The starting design is a 122-residue nanobody against an AsnC family protein from Paracoccaceae. All structures and outcomes here are computed, with each mutation judged by how a model rates the predicted interface.

Target sequence: MTTCVFVQIRCKPGTTYKVAEEIALREIHSELYSTSGEYDLLMKLYIPEGEDIGKFINEHLLDIDGIERSLTTLTFKAF

Starting nanobody: QVQLQESGGGLVQAGGSLRLSCAASGTDLRILLGGWYRQAPGKEREFVATIYGGGSTYYADSVKGRFTISRDNAKNTVYLQMNSLKPEDTAVYYCAVIVRDEDGYHYDYDYWGQGTQVTVSS

This is the structural model for those sequences.
Amino acid sequence: MTTCVFVQIRCKPGTTYKVAEEIALREIHSELYSTSGEYDLLMKLYIPEGEDIGKFINEHLLDIDGIERSLTTLTFKAF
Amino acid sequence: QVQLQESGGGLVQAGGSLRLSCAASGTDLRILLGGWYRQAPGKEREFVATIYGGGSTYYADSVKGRFTISRDNAKNTVYLQMNSLKPEDTAVYYCAVIVRDEDGYHYDYDYWGQGTQVTVSS
Repeated sequence: MTTCVFVQIRCKPGTTYKVAEEIALREIHSELYSTSGEYDLLMKLYIPEGEDIGKFINEHLLDIDGIERSLTTLTFKAF
Repeated sequence: QVQLQESGGGLVQAGGSLRLSCAASGTDLRILLGGWYRQAPGKEREFVATIYGGGSTYYADSVKGRFTISRDNAKNTVYLQMNSLKPEDTAVYYCAVIVRDEDGYHYDYDYWGQGTQVTVSS
């Protein structure tokens, strides 16, 4: 049915909470966390099976002002 | 336990319209997303449409502009309005949802309906 992916998001300095607020308003994620390390946010979301994951993320996420880069991690099986 | 009840299928002439419904029953559930898939005889199941909790929608190219997915959170129901139907839309249509169980650790669960037949005559 759907593919579960995680997206790590690096934000421009000072923009992390603004980016997180915008993501929260769009409500496409199932979970969203601030994180330490190289990235600032970790997002869990579901994408329709067979759809272009990169296109989906570009169309629904990466147009948000403040995002510098992202890393998408596919999942294959939940335990 | 979540149960899905699909309705609204049937026979319609090309150019016609149908509205499918998928009602989810269960206690303390939140639908994270709902969707519709279809399978024609001898073909693989294909994606039709999905709607997220906040109302964002996503459609397969083959139905974009003709089909509209919507949801009613109070009724835990997902709808598919199918307009300008073509014979190639003939298939069994399946509702599928991801729900979060609000009673426990908030695990996400997949549920599928039994399917409803849509037949579009030329």

Numbering runs sequentially along each chain, without an antibody scheme. The nanobody's CDR2 lies against target Ile28, Pro48 and Phe56, while CDR3 reaches target Glu31, Lys44 and Tyr46. CDR1 touches target Ser30, and framework residues cover target Met1. Each round mutates the best nanobody so far, called the parent sequence.

## Round 1: CDR2 and CDR3

Q: What does Tyr58Ser/Ile98Val do?

A: The pair is predicted to be neutral, so the parent sequence stays. Tyr58 rests against target Pro48, Glu51, Phe56 and His60 and hydrogen-bonds to Glu51, whereas serine only grazes this patch. Val98 keeps target Tyr46 but loses Met1 and Thr2. The lost contacts seem dispensable here.

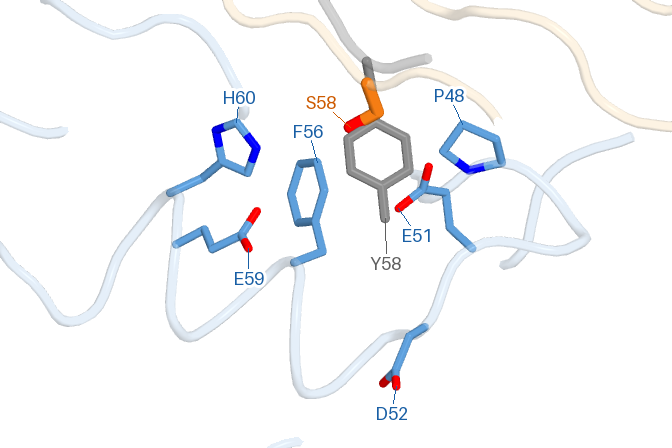
Tyr58Ser near target Pro48, Glu51, Phe56 and His60, with the old side chain gray, the new one orange and target residues blue. These views use one predicted model apiece and draw its polar contacts as dashes; the text goes by what most predictions agree on, which may be fewer bonds.

## Round 2: Two prolines

Q: How does Gly53Pro/Tyr58Pro fare?

A: It comes out level in the prediction and is not kept. Pro53, like glycine, only brushes target Glu27, and Pro58 gives up most of tyrosine's contacts. Again, the aromatic ring appears unnecessary.

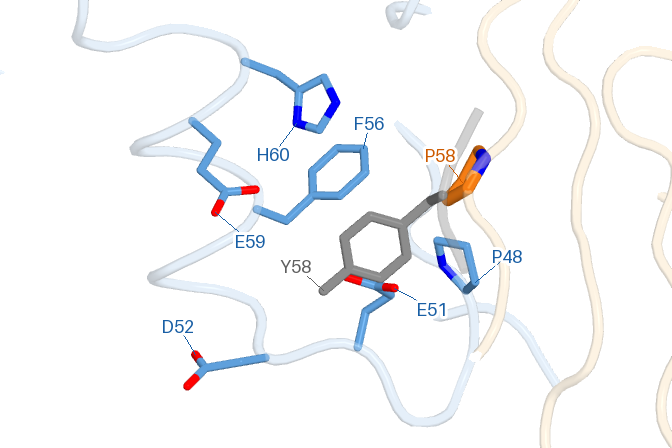
Tyr58Pro near target Pro48, Glu51 and Phe56.

## Round 3: Position 53

Q: What about Gly53Arg?

A: It is predicted to be beneficial and enters the parent sequence. Where glycine hardly reaches target Glu27, arginine lies against it and forms a salt bridge, a likely source of the gain. Nanobody Arg100 also settles against target Glu31.

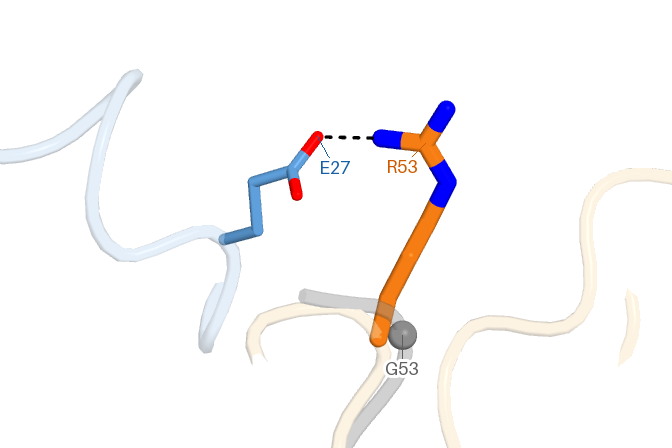
Gly53Arg beside target Glu27.

## Round 4: Within CDR3

Q: What follows from Ile98Trp/His106Asn?

A: The pair comes out far behind in the prediction, with no reliable pose. Ile98 sits against target Tyr46, while His106 has no stable target contact. Tryptophan may be too bulky, but the two effects cannot be separated.

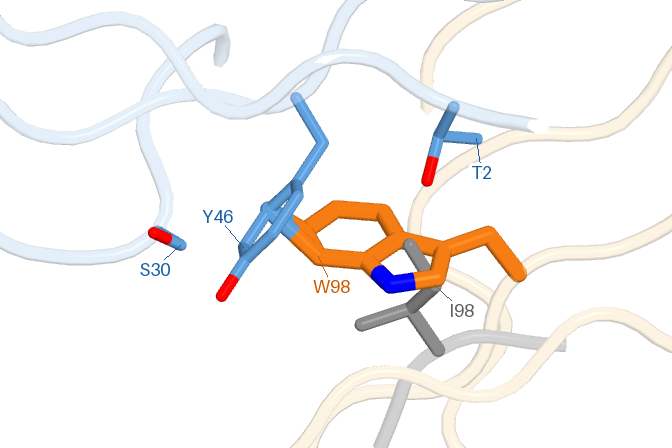
Ile98Trp near target Thr2, Ser30 and Tyr46.

## Round 5: Proline at 53

Q: How does Arg53Pro compare?

A: It is predicted to be strongly deleterious. The salt bridge to target Glu27 disappears, as does nanobody Gly54's backbone hydrogen bond to that residue. Proline was tolerated in round 2, so the cost probably reflects losing what arginine added.

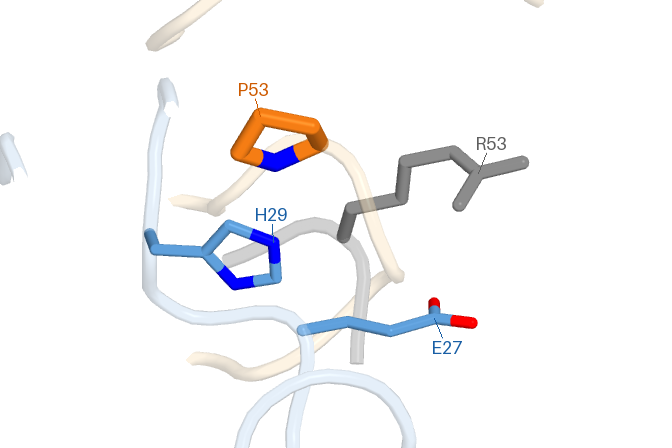
Arg53Pro near target Glu27 and His29.

## Round 6: Lysine at 58

Q: What happens with Tyr58Lys?

A: It falls far behind in the prediction, and the model cannot place the nanobody confidently. Since serine and proline were tolerated, losing tyrosine is an unlikely explanation. A charge may suit target Pro48 and Phe56 poorly, despite nearby Glu51.

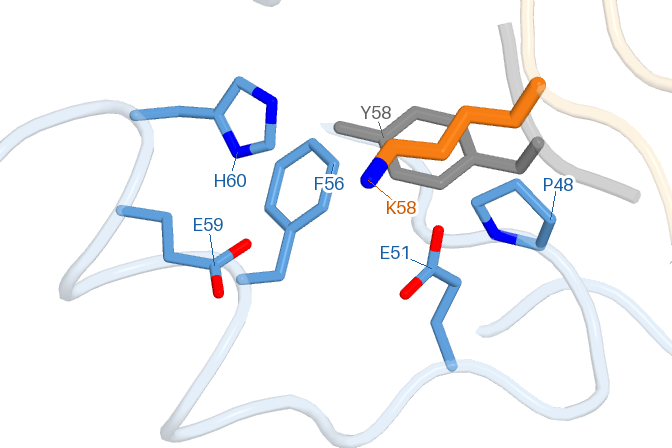
Tyr58Lys near target Pro48, Glu51 and Phe56.

## Round 7: Positions 52 and 108

Q: What does Tyr52Glu/Asp108Ser bring?

A: The predicted effect is strongly deleterious, leaving no dependable pose. Tyr52 normally contacts target Ile28, Pro48 and Phe56 and hydrogen-bonds to the Tyr46 backbone. Asp108 forms a salt bridge with target Lys44 and hydrogen bonds with Ser30 and Tyr46. Either loss could be responsible.

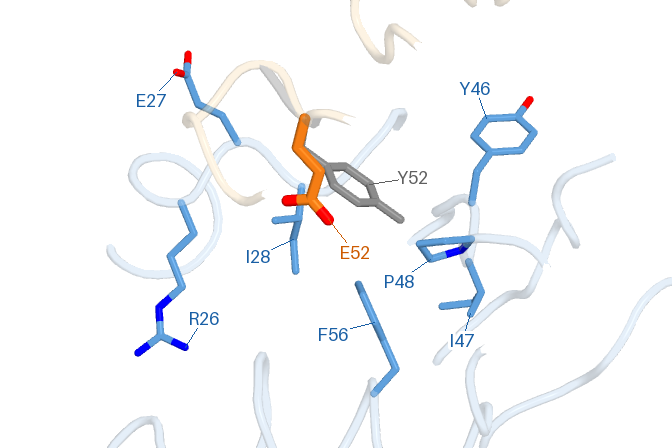
Tyr52Glu, laid onto the earlier design's pose, near target Ile28, Tyr46, Pro48 and Phe56.

## Round 8: Leucine at 58

Q: How does Tyr58Leu fare?

A: It comes out far ahead in the prediction and is carried forward. Leucine keeps target Pro48 and Phe56 but drops Glu51 and His60, including the hydrogen bond tyrosine makes to His60 in this parent sequence. A compact hydrophobic side chain probably fits better, with more to offer the patch than serine or proline.

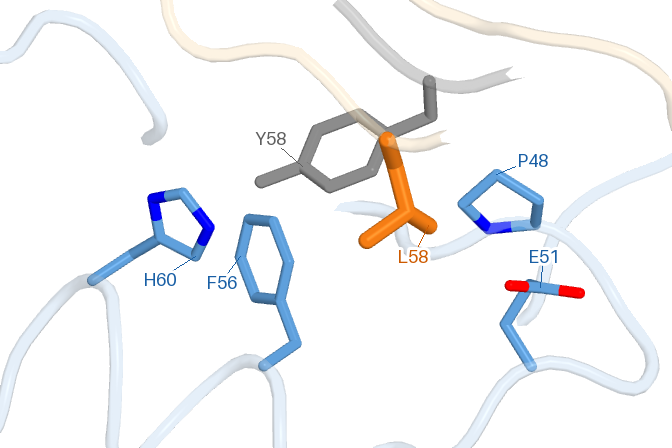
Tyr58Leu near target Pro48 and Phe56.

## Round 9: Glycine at 53

Q: What does the reversion Arg53Gly do?

A: It is predicted to be deleterious. Gly53 takes over the backbone hydrogen bond to target Glu27 from Gly54, but the salt bridge and side-chain packing vanish. Arginine thus seems to matter alongside Leu58 too.

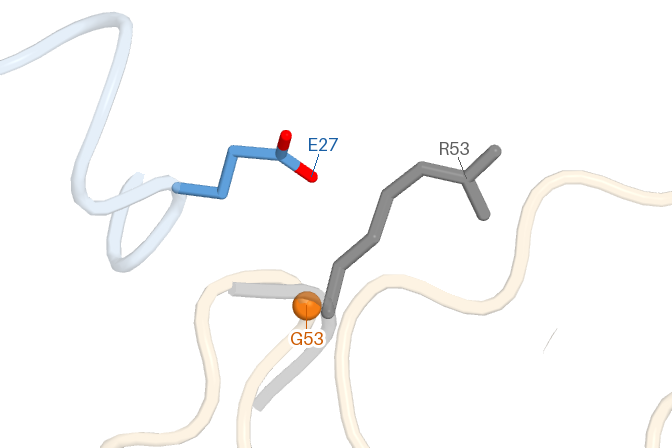
Arg53Gly beside target Glu27.

## Round 10: Position 56

Q: What about Ser56Lys?

A: It comes out behind in the prediction. Serine only skims target Ile28 and His60, while lysine presses against both. The added contact may not repay the cost of placing a charge on a largely nonpolar surface.

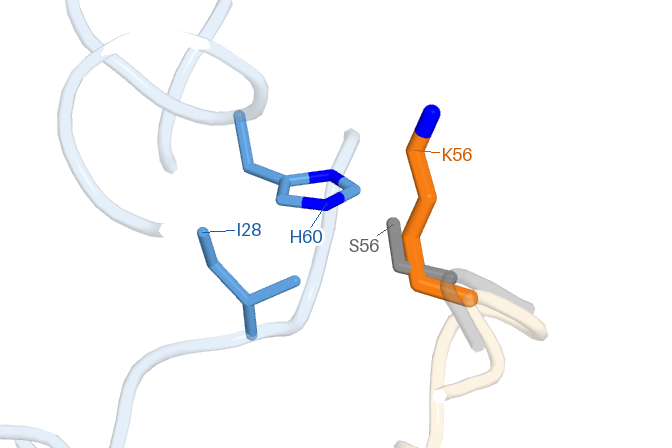
Ser56Lys near target Ile28 and His60.

## Round 11: CDR1 and CDR2

Q: How does Leu32Val/Ser56Ile compare?

A: The pair is predicted to be beneficial, and both mutations join the parent sequence. Val32 touches target Ser30 as leucine did. Ile56 adds hydrophobic packing with target Ile28, Phe56 and His60, a plausible explanation, though neither mutation is tested alone.

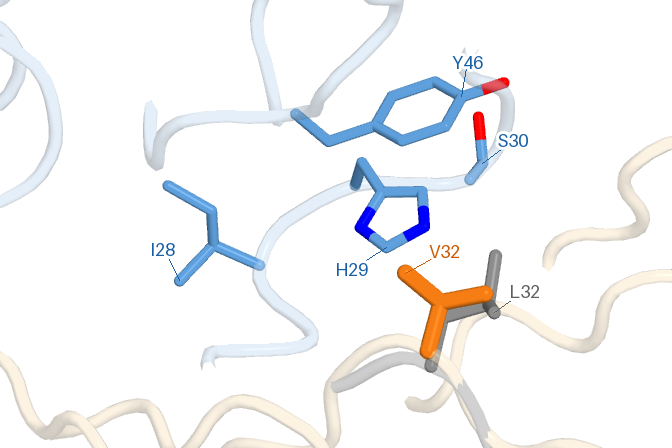
Leu32Val near target Ile28, His29, Ser30 and Tyr46.

## Round 12: Position 108

Q: What follows from Asp108Glu?

A: It lands far behind in the prediction. Glutamate retains aspartate's links to target Ser30, Lys44 and Tyr46, so its own contacts do not explain the drop. The extra length may shift the fit, since nanobody Ile56 loses target Phe56.

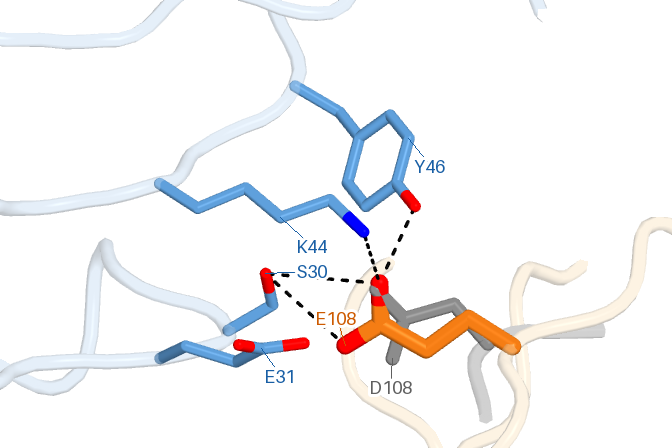
Asp108Glu near target Ser30, Glu31, Lys44 and Tyr46.

## Round 13: Position 54

Q: What does Gly54Phe do?

A: It is predicted to be strongly deleterious, with no trustworthy pose. Gly54 makes a backbone hydrogen bond to target Glu27. That close approach may leave no room for a ring, or need glycine's backbone flexibility.

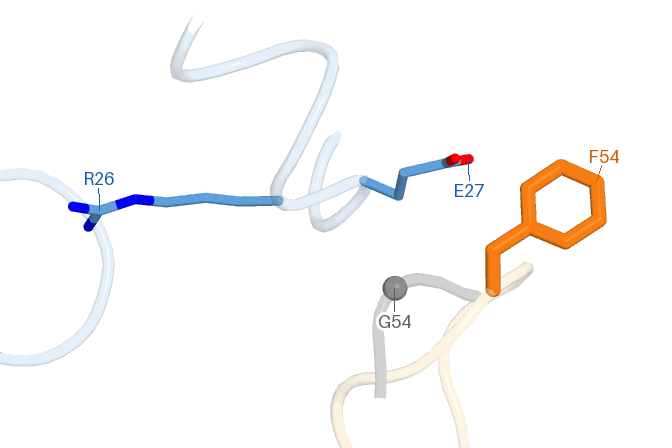
Gly54Phe near target Arg26 and Glu27.

## Round 14: Positions 54 and 108

Q: How does Gly54Gln/Asp108Leu fare?

A: It comes out far behind in the prediction, again without a confident placement. Glutamine adds bulk beside target Glu27, and leucine cannot form aspartate's salt bridge to target Lys44. Both positions have proved sensitive alone, so either could account for this.

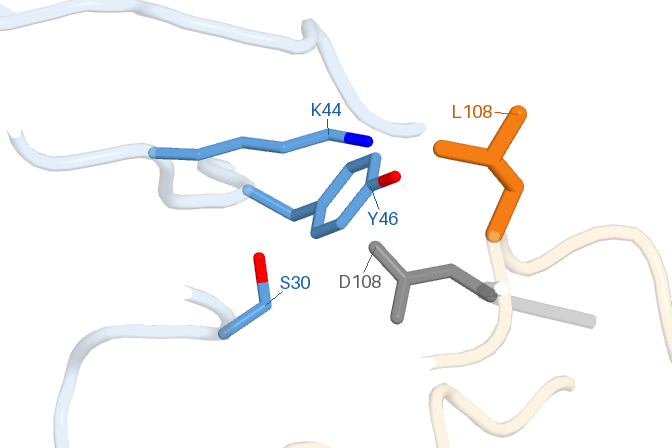
Asp108Leu near target Ser30, Lys44 and Tyr46.

## Round 15: Position 100

Q: What happens with Arg100Ile?

A: The predicted effect is deleterious. Arginine's salt bridge to target Glu31 gives way to a faint touch on Ser30. Nanobody His106 now contacts Glu31, but apparently cannot replace the charge pair.

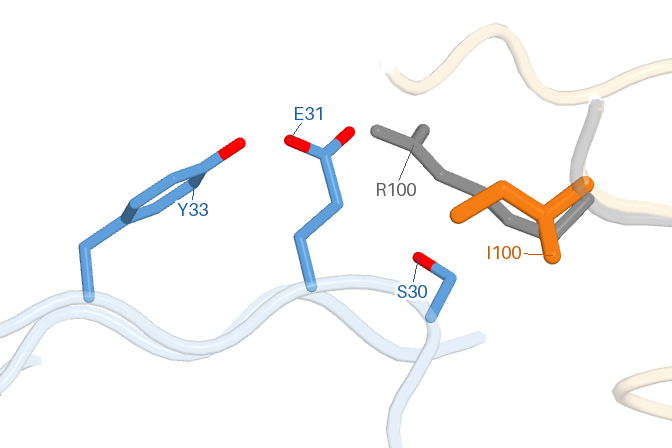
Arg100Ile near target Ser30, Glu31 and Tyr33.

## Round 16: Positions 30 and 52

Q: What about Arg30Leu/Tyr52Ile?

A: The pair is predicted to be strongly deleterious, and the pose becomes uncertain. In the parent sequence, Arg30 hydrogen-bonds to the backbone of target His29 and Ser30, and Tyr52 to that of target Tyr46. Neither new side chain can make such bonds, though their separate costs are unknown.

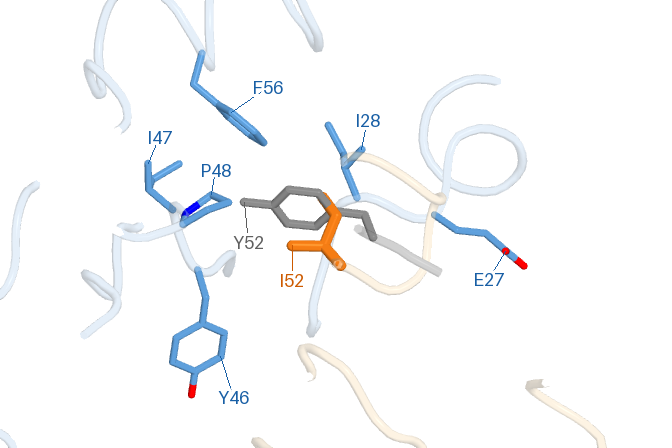
Tyr52Ile near target Ile28, Tyr46 and Phe56.

## Round 17: Leucine at 56

Q: How does Ile56Leu compare?

A: It is predicted to be neutral, and isoleucine stays. Both side chains cover target Ile28, Phe56 and His60, suggesting that hydrophobic character matters more here than branching.

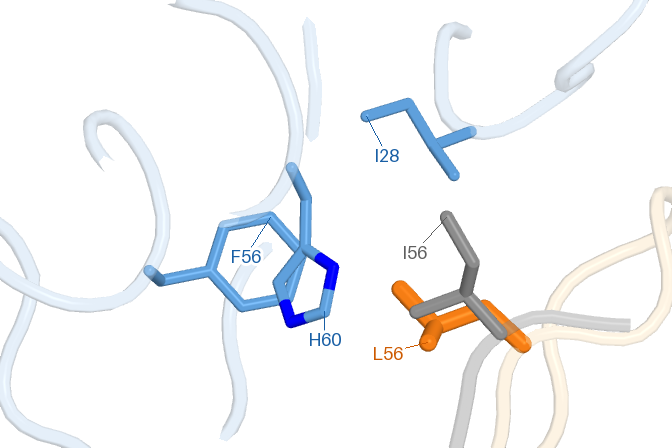
Ile56Leu near target Ile28, Phe56 and His60.

## Round 18: Positions 50 and 53

Q: What does Thr50Ile/Arg53Asn bring?

A: It comes out behind in the prediction. Ile50 contacts target Pro48 as threonine does, while Asn53 trades the salt bridge with target Glu27 for a hydrogen bond. Lost charge would fit the earlier rounds, but Ile50 may contribute.

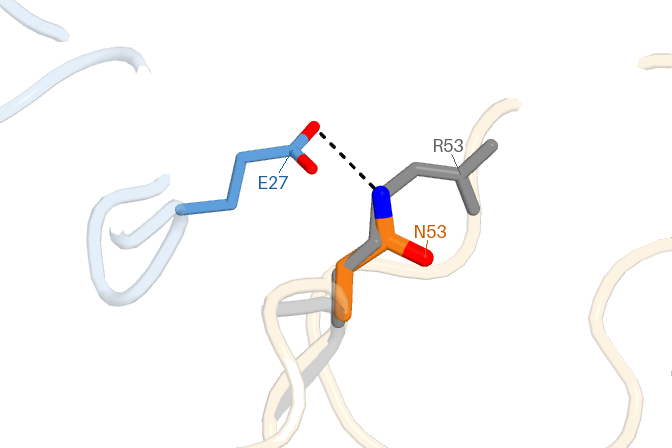
Arg53Asn beside target Glu27.

## What the target wants

The best design carries Leu32Val/Gly53Arg/Ser56Ile/Tyr58Leu and comes out far ahead of the start in the prediction, with a confidently modelled interface.

Final nanobody: QVQLQESGGGLVQAGGSLRLSCAASGTDLRIVLGGWYRQAPGKEREFVATIYRGGITLYADSVKGRFTISRDNAKNTVYLQMNSLKPEDTAVYYCAVIVRDEDGYHYDYDYWGQGTQVTVSS

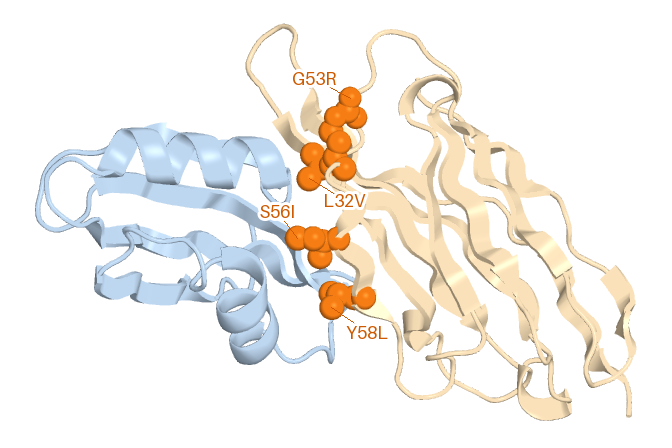
The final complex, with the target pale blue, the nanobody pale orange and side chains that differ from the start as orange spheres.

The predictions favor aliphatic side chains over target Ile28, Pro48 and Phe56: leucine at nanobody position 58, and isoleucine or leucine at 56. Around this patch they favor complementary charges, with nanobody Arg53 facing target Glu27, Arg100 facing target Glu31 and Asp108 facing target Lys44.

They also favor keeping nanobody Gly54 and, on the weaker evidence of paired mutations, Arg30, Tyr52 and a modest side chain at 98. They disfavor lysine at 56 or 58, bulk at 54, loss of arginine at 53 or 100, and even the small step from aspartate to glutamate at 108.